Target, a bacterial transcriptional regulator of the HxlR family: MENKDILGDCSNGAICHMAYTMNRIAGKWKLVILWHIYDKEVIRYGELKRNIGKITHKMLSNQLKELVSDGIIHKEIYHQVPPKVEYSLTEYGKTLAPIMDMLYEWGKKNRKD

Starting nanobody, numbered sequentially along its chain: QVQLQESGGGLVQPGGSLRLSCAASGSISSVNRMGWYRQTPGNQRELVATINIYGSTRYADSLKGRFTISRENAENTVYLQMNSLKPEDTAIYYCKYSEYYVGEAEVDYWGQGTQVTVSS

The two are predicted to dock like this:
């Protein structure tokens, strides 16, 4: 189990908590992806791609792979033609829902449109 | 603790309509999802519809177009409008309320269920 992270020395409890969080959900796309999965409860890859719009397929696929690897989302593959892939939050991932709501509310209150 | 109060079930003829309601009271989380599930004897509860605090809905594929879920956030009340009812819609309908907390497991509450019977 690797305790090192991108933000600093994990022997300092406070910075380790933030580093853990950032390693799993930081970046341009992960929180937006998670919000859409949370919002729809279950979402197909194609709908997720369309809802985000500007993300490339390569970037979306890589971000989803990382979120699955971190245990935050569940990927379900239906072997049909064409294949159907669905995503949902794991029980662990659902613990992020109040955080995503706070980010949503901050955006709602601060967006000038 | 959350308490769920369901109403609106009953007996209706094929083709008729019913509107179910479920009010959640008590210590209501600001981040929650409400919905309806139904169950026939010997079977698992199945999804009917859910709705979150943002108004996003999810429906079972088999029920598209006939059922509409809505909610009133100020009163934590969810409604299920059921139109064009068929005998196969006969079931006990359960309200579900799911709430979320930082770093804690989802907490689910179920109503006691309300019977919907569609027969001539």
């Amino acid at each position: 189990m690797e305790n090192k992270d991108i933000l600093g020395d994990c022997s300092n409890g406070a910075i380790c908590h933030m580093a853990y969080t950032m390693n799993r959900i930081a970046g341009k796309w992960k929180l937006v992806i998670l919000w859409h999965i949370y919002d729809k409860e279950v979402i197909r890859y194609g709908e997720l791609k369309r809802n985000i719009g500007k993300i490339t397929h390569k970037m979306l696929s890589n971000q989803l792979k990382e979120l699955v690897s971190d245990g935050i989302i569940h990927k379900e593959i239906y072997h049909q033609v064409p294949p159907k892939v669905e995503y949902s939050l794991t029980e662990y991932g659902k613990t992020l829902a109040p955080i995503m709501d706070m980010l949503y509310e901050w955006g709602k209150k601060n967006r000038k449109d | 603790q959350v308490q769920l109060q369901e109403s609106g079930g009953g007996l209706v003829q094929p083709g008729g309509s019913l509107r179910l309601s479920c009010a959640a009271s008590g210590s209501i989380s600001s981040v929650n999802r409400m919905g309806w599930y139904r169950q026939t004897p010997g079977n698992q509860r199945e999804l009917v519809a859910t709705i979150n605090i943002y108004g996003s809905t999810r429906y079972a594929d088999s029920l598209k177009g006939r059922f509409t879920i809505s909610r009133e956030n100020a009163e934590n009340t969810v409604y299920l409008q059921m139109n064009s009812l068929k005998p196969e819609d006969t079931a006990i309908y359960y309200c579900k309320y799911s709430e979320y907390y930082v770093g804690e497991a989802e907490v689910d509450y179920w109503g006691q269920g309300t019977q919907v019977t569609v027969s001539s």

All structures and binding outcomes here come from computational prediction rather than measurement.

## Mutant 1: R33Q

Arg33, in the binder's CDR1, forms a salt bridge with target Glu41, packs against it, and hydrogen-bonds to the backbone of target Tyr38. With glutamine there, predicted affinity falls sharply. No reliable pose emerges, probably because the shorter, neutral side chain cannot replace arginine's charge and reach. The starting design remains the parent, the design to beat.

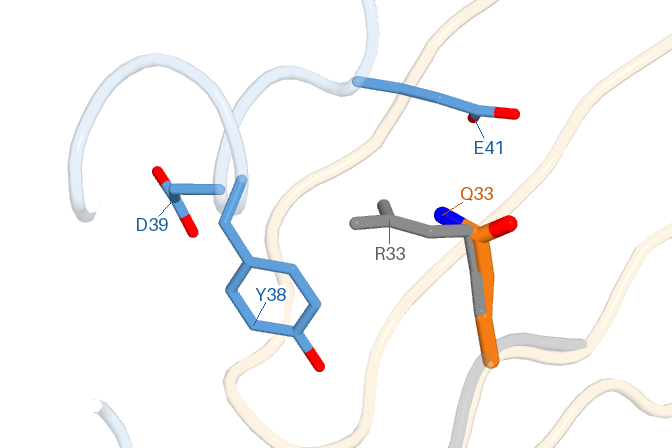
R33Q on the parent's pose near target Tyr38, Asp39 and Glu41, with the old side chain gray, the new one orange and the target blue. The close-ups each come from a single predicted structure, whose polar contacts are dashed; only those that persist from model to model count as bonds in the text.

## Mutant 2: R33P+I53S+V102R

Besides Arg33, this changes the binder's Ile53, which grazes target Asp101, and Val102, which packs against target Pro98 and Ile99. The mutant is predicted to bind far worse and has no dependable pose. Losing the salt bridge could suffice, though placing a charge on a nonpolar patch may also hurt.

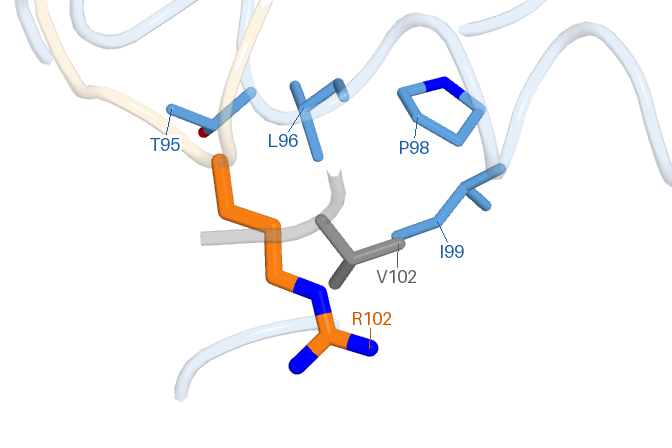
V102R on the parent's pose, beside target Thr95, Leu96, Pro98 and Ile99.

## Mutant 3: V31A+R33M+Y54A

Arg33 is replaced along with binder Val31, which rests on target Ala97 and Asp101, and Tyr54, which lies against target Trp35, Tyr38 and Tyr104 and hydrogen-bonds to Asp101. The predicted effect is strongly negative. The binder cannot be placed confidently, plausibly because charge and packing surface disappear together.

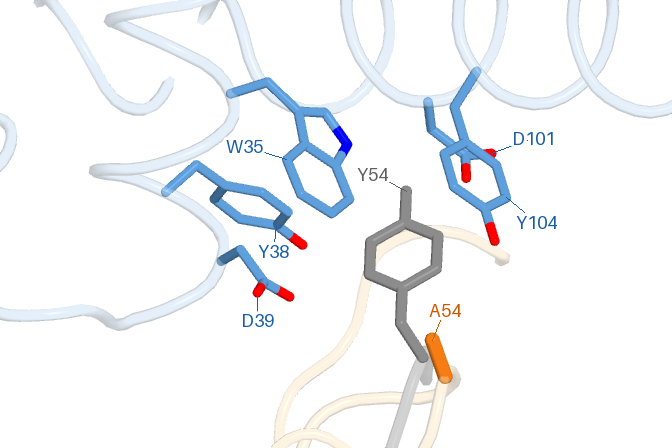
Y54A on the parent's pose, among target Trp35, Tyr38, Asp39, Asp101 and Tyr104.

## Mutant 4: E106W

Glu106, in the binder's CDR3, pairs with target Lys94 but also sits near the like-charged Glu91. Tryptophan is heavily disfavored by the calculation, and the pose becomes uncertain. It removes both the attraction and the repulsion, so the trouble may be fitting such a large ring here.

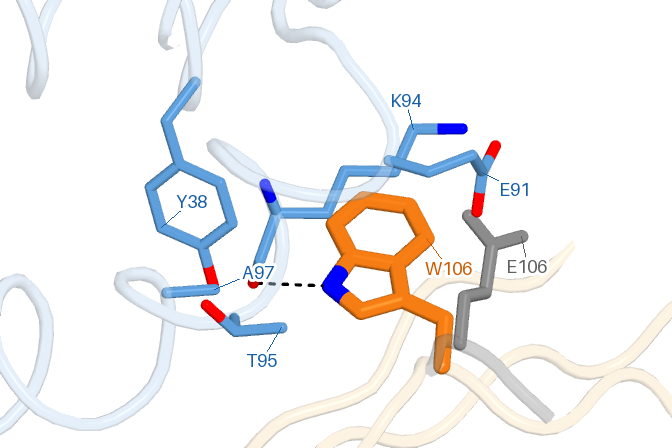
E106W with target Tyr38, Glu91, Lys94, Thr95 and Ala97.

## Mutant 5: Y54K+R58L+Y101W

Binder Tyr54 meets the target's aromatic cluster, Arg58 packs on target Glu41 and Val42 and forms a second salt bridge to Glu41, and Tyr101 brushes target Thr95 and Pro98. This is expected to be a much weaker binder. There is no trustworthy pose, and the lost ring and lost salt bridge are both suspects.

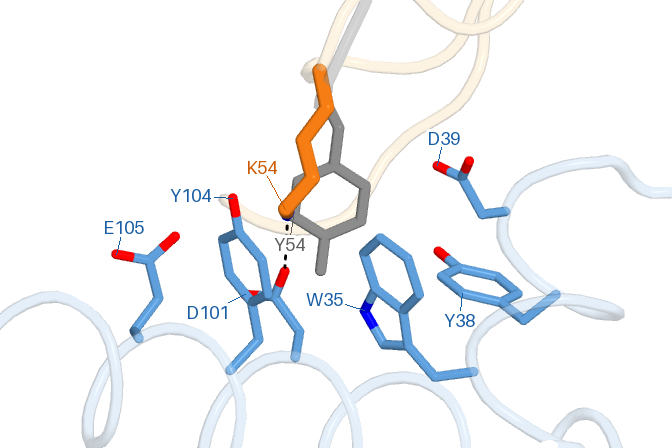
Y54K with target Trp35, Tyr38, Asp39, Asp101, Tyr104 and Glu105.

## Mutant 6: Y54F

This substitution keeps the ring of binder Tyr54 and removes only the hydroxyl, its hydrogen-bond donor to target Asp101. Predicted affinity falls steeply, with no settled pose. Aromatic packing alone seems insufficient, perhaps because the hydroxyl both orients the ring and satisfies the neighboring carboxylate.

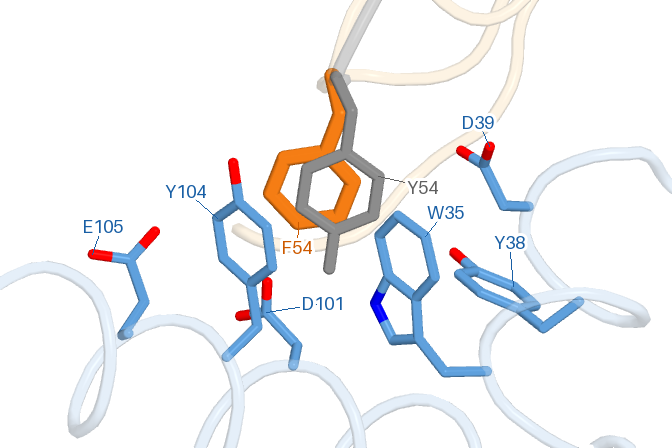
Y54F on the parent's pose, near target Trp35, Tyr38, Asp39, Asp101, Tyr104 and Glu105.

## Mutant 7: N52T+I53H+Y100D

Binder Asn52 hydrogen-bonds to the side chain and backbone of target Asp39, Ile53 makes little contact, and Tyr100 lies across target Tyr38, Lys94, Ala97 and Pro98. The calculation strongly disfavors the combination and finds no convincing pose. Aspartate is a poor substitute for a broad packing ring, but its share of the loss is not isolated.

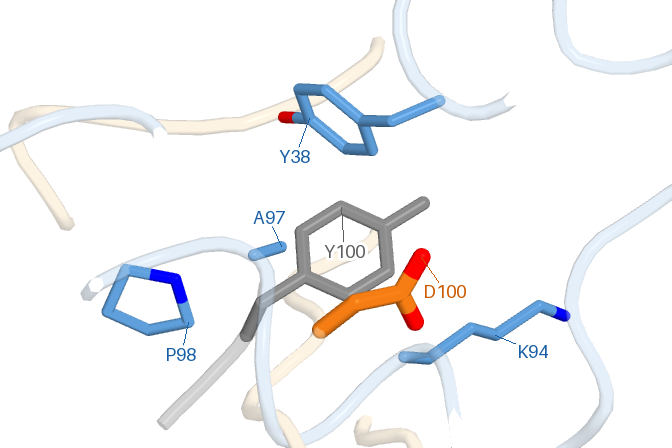
Y100D on the parent's pose, facing target Tyr38, Lys94, Ala97 and Pro98.

## Mutant 8: I53E

Ile53, in the binder's CDR2, only skims target Asp101. The glutamate mutant is predicted to bind much worse, and its placement is unresolved. Repulsion from that aspartate is a likely cause: even a residue with little contact feels nearby charges.

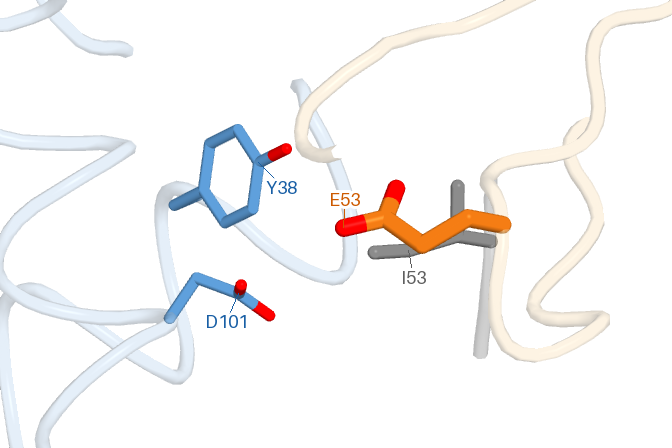
I53E on the parent's pose, near target Tyr38 and Asp101.

## Mutant 9: N32E

Binder Asn32 makes only glancing contact with target Tyr38. Glutamate has a large negative predicted effect and leaves no credible pose. That small contact does not explain the loss, though extra negative charge may suit this acidic surface poorly.

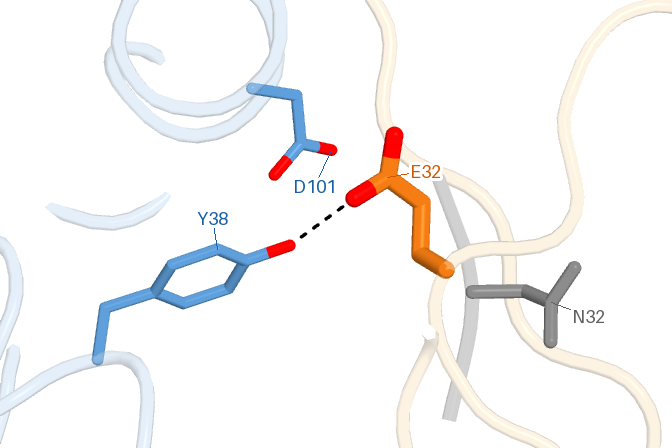
N32E with target Tyr38 and Asp101.

## Mutant 10: Y54M+Y101T+G103D

Binder Tyr54, the partner of the target's aromatics and Asp101, changes together with Tyr101 and Gly103, both lightly touching target Thr95. Predicted affinity falls a long way. No pose is well supported, and methionine's lack of both ring and hydroxyl could account for that alone.

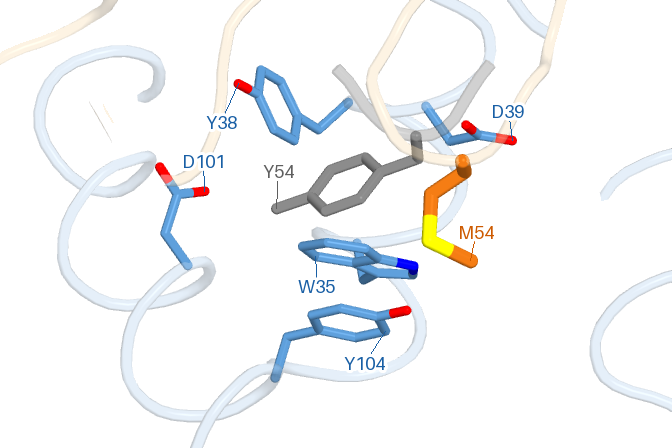
Y54M among target Trp35, Tyr38, Asp39, Asp101 and Tyr104.

## Mutant 11: V31R+Y101Q+G103L

Binder Val31 sits against target Ala97 and Asp101, while Tyr101 and Gly103 are at the margin near target Thr95. A far weaker binder is expected, without a reliable pose. Arginine might pair with Asp101 in principle, but may be too long for valine's space; the other substitutions could also contribute.

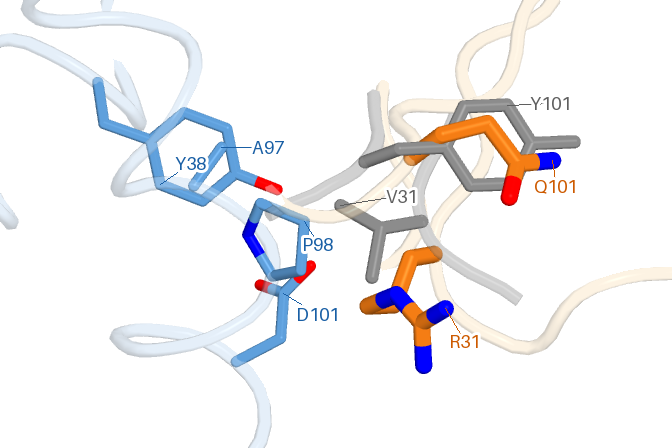
V31R+Y101Q with target Tyr38, Ala97, Pro98 and Asp101.

## Mutant 12: S56N+R58Q+Y100F

Binder Ser56 touches and hydrogen-bonds to target Asp39, Arg58 pairs with target Glu41, and Tyr100 covers the patch around target Ala97. The predicted effect is severely negative, and the pose is unclear. The changes look mild, but together they enlarge a small residue, remove a charge and drop a hydroxyl, any of which might matter.

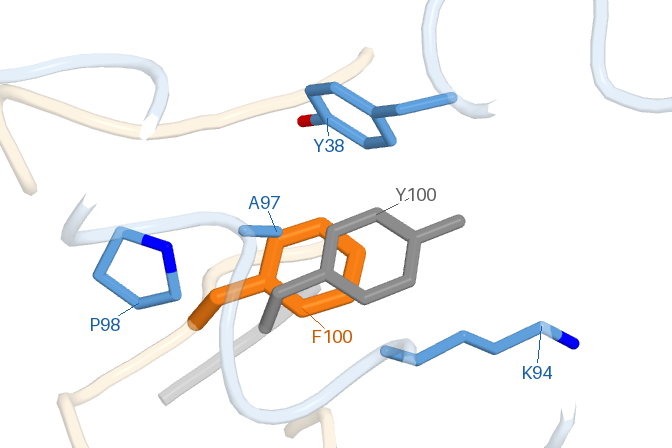
Y100F against target Tyr38, Lys94, Ala97 and Pro98.

## Mutant 13: N52Y

Binder Asn52, hydrogen-bonded to target Asp39 through both that residue's side chain and backbone, becomes tyrosine. The mutant is predicted to bind far worse and cannot be positioned with confidence. Crowding is a reasonable guess, since CDR2 already lies close to the target here.

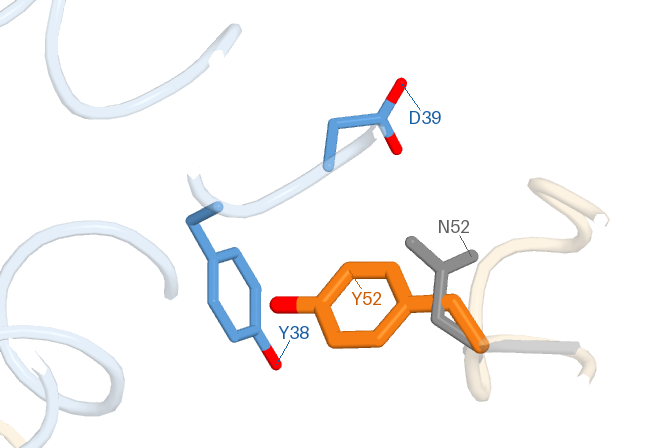
N52Y on the parent's pose, beside target Tyr38 and Asp39.

## Mutant 14: R58L

Binder Arg58, which contacts target Val42 and forms a salt bridge with Glu41, now changes alone. Predicted affinity falls, though less drastically than in the earlier mutants. Leucine still packs on Glu41 but loses the salt bridge and Val42, the likely cost. Elsewhere, binder Tyr54 loses its packing on target Tyr38, and binder Gly103 gains a backbone-to-backbone hydrogen bond with target Thr95.

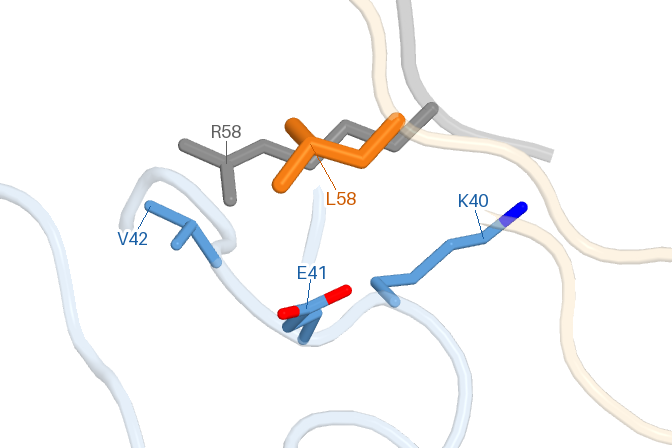
R58L with target Lys40, Glu41 and Val42.

## Mutant 15: V31W+Y101L+E104K

Binder Val31 packs on target Ala97 and Asp101, whereas Tyr101 and Glu104 just reach target Thr95. This set is strongly disfavored by the calculation, and no firm pose results. Tryptophan may overfill position 31, although the CDR3 substitutions cannot be excluded.

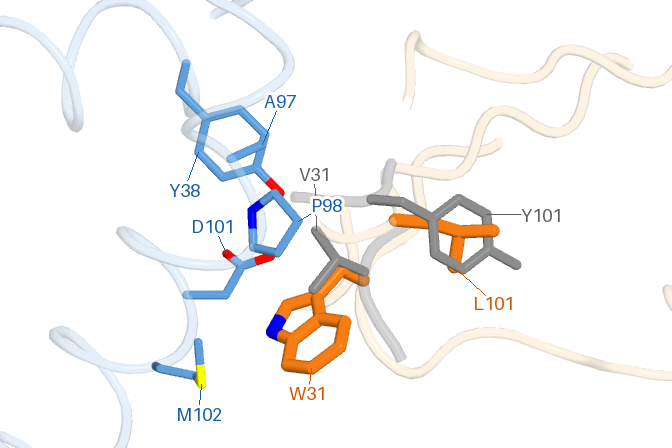
V31W+Y101L with target Tyr38, Ala97, Pro98, Asp101 and Met102.

## Mutant 16: R58M

Methionine offers a long, flexible chain in place of binder Arg58, which contacts target Glu41 and Val42. The mutant is expected to be a weaker binder, and its pose is uncertain. Together with leucine, this suggests that packing cannot replace the positive charge. The parent is still the starting design.

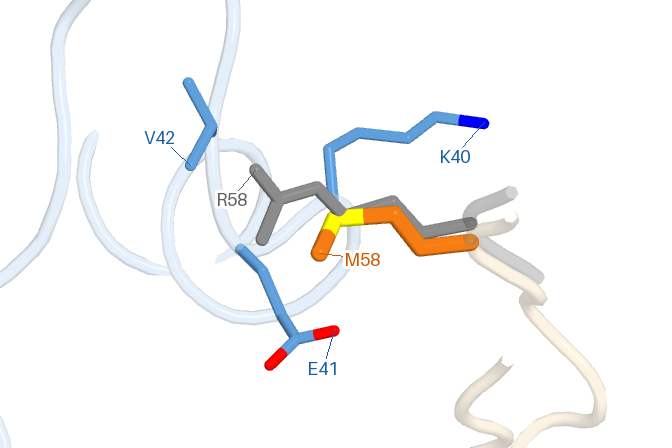
R58M with target Lys40, Glu41 and Val42.

## Mutant 17: I53N

Binder Ile53, in marginal contact with target Asp101, becomes asparagine. Predicted affinity rises, and this mutant becomes the parent. Asn53 hydrogen-bonds to target Tyr38, and binder Tyr54 gains a hydrogen bond to target Trp35. A neutral amide seems to put this position to use without the repulsion that glutamate probably brings.

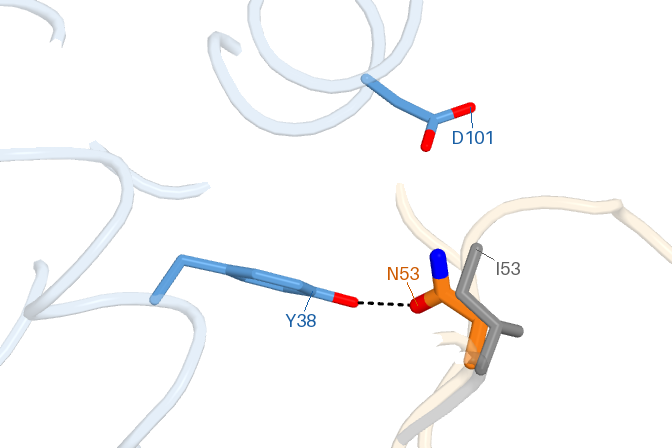
I53N with target Tyr38 and Asp101.

## Mutant 18: G103F+A105Y+E106A

In the binder's CDR3, Gly103 grazes target Thr95, Ala105 has no consistent contact, and Glu106 sits between attraction to target Lys94 and repulsion from Glu91. The mutant is predicted to bind better, so all three substitutions carry forward.

Tyr105 packs on target Glu91, Ala106 only brushes Glu91 and Lys94, and Phe103 makes no lasting target contact. New packing or relief of repulsion may help, but neither is isolated. The Lys94 salt bridge appears dispensable, which supports bulk as the problem with E106W.

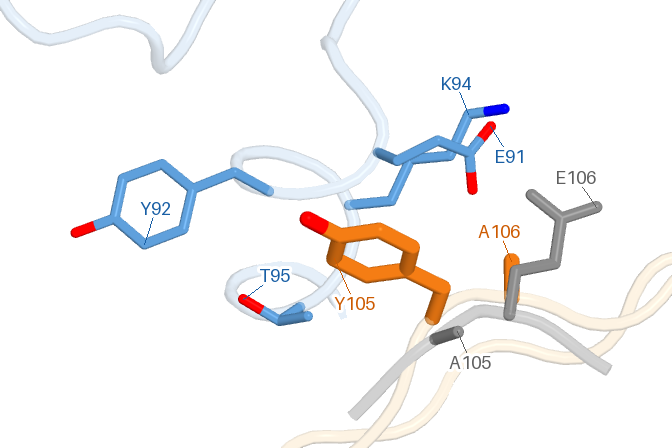
A105Y+E106A with target Glu91, Tyr92, Lys94 and Thr95.

## Mutant 19: N52A+S56G+Y105P

Binder Asn52 and Ser56 both hydrogen-bond to target Asp39, and the new Tyr105 leans on target Glu91. The predicted effect is positive, and all three substitutions are kept.

Ala52 packs on Asp39, Gly56 hydrogen-bonds to it through the backbone, and Pro105 hardly contacts Glu91. Binder Ser30 gains a hydrogen bond to target Asp101, and Arg33 one to the Asp39 backbone. Smaller side chains may let CDR2 settle closer, consistent with N52Y, although proline could also help by stiffening CDR3.

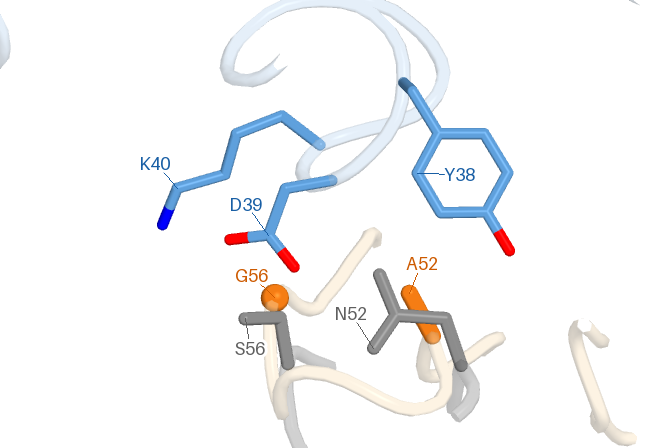
N52A+S56G with target Tyr38, Asp39 and Lys40.

## The final design and what the target wants

The best design overall carries N52A+I53N+S56G+G103F+A105P+E106A. It is predicted to bind far better than the starting nanobody, with a confidently modelled interface.

Final sequence: QVQLQESGGGLVQPGGSLRLSCAASGSISSVNRMGWYRQTPGNQRELVATIANYGGTRYADSLKGRFTISRENAENTVYLQMNSLKPEDTAIYYCKYSEYYVFEPAVDYWGQGTQVTVSS

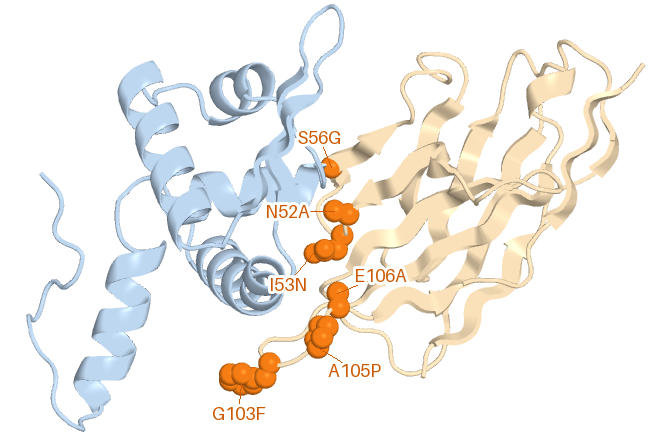
The final complex, with the target pale blue, the binder pale orange and side chains that differ from the start as orange spheres.

The predictions favor arginines at binder positions 33 and 58, both pairing with target Glu41, and tyrosine at 54, with its ring against target Trp35, Tyr38 and Tyr104 and its hydroxyl at Asp101. A neutral amide at 53 adds a hydrogen bond to target Tyr38. Single substitutions support all four choices.

The evidence is less direct for keeping binder Val31, Tyr100 and Val102 packed on the target's Ala97 to Asp101 stretch, and for small residues at 52, 56 and 106, since these come from combined changes. The final model also has binder Thr50 hydrogen-bonded to target Glu41 and framework Asp61 paired with target Lys84, neither tested by substitution.

The calculations argue against neutralizing either arginine, removing the Tyr54 hydroxyl, putting glutamate at binder positions 32 or 53, or placing large rings at 52 or 106.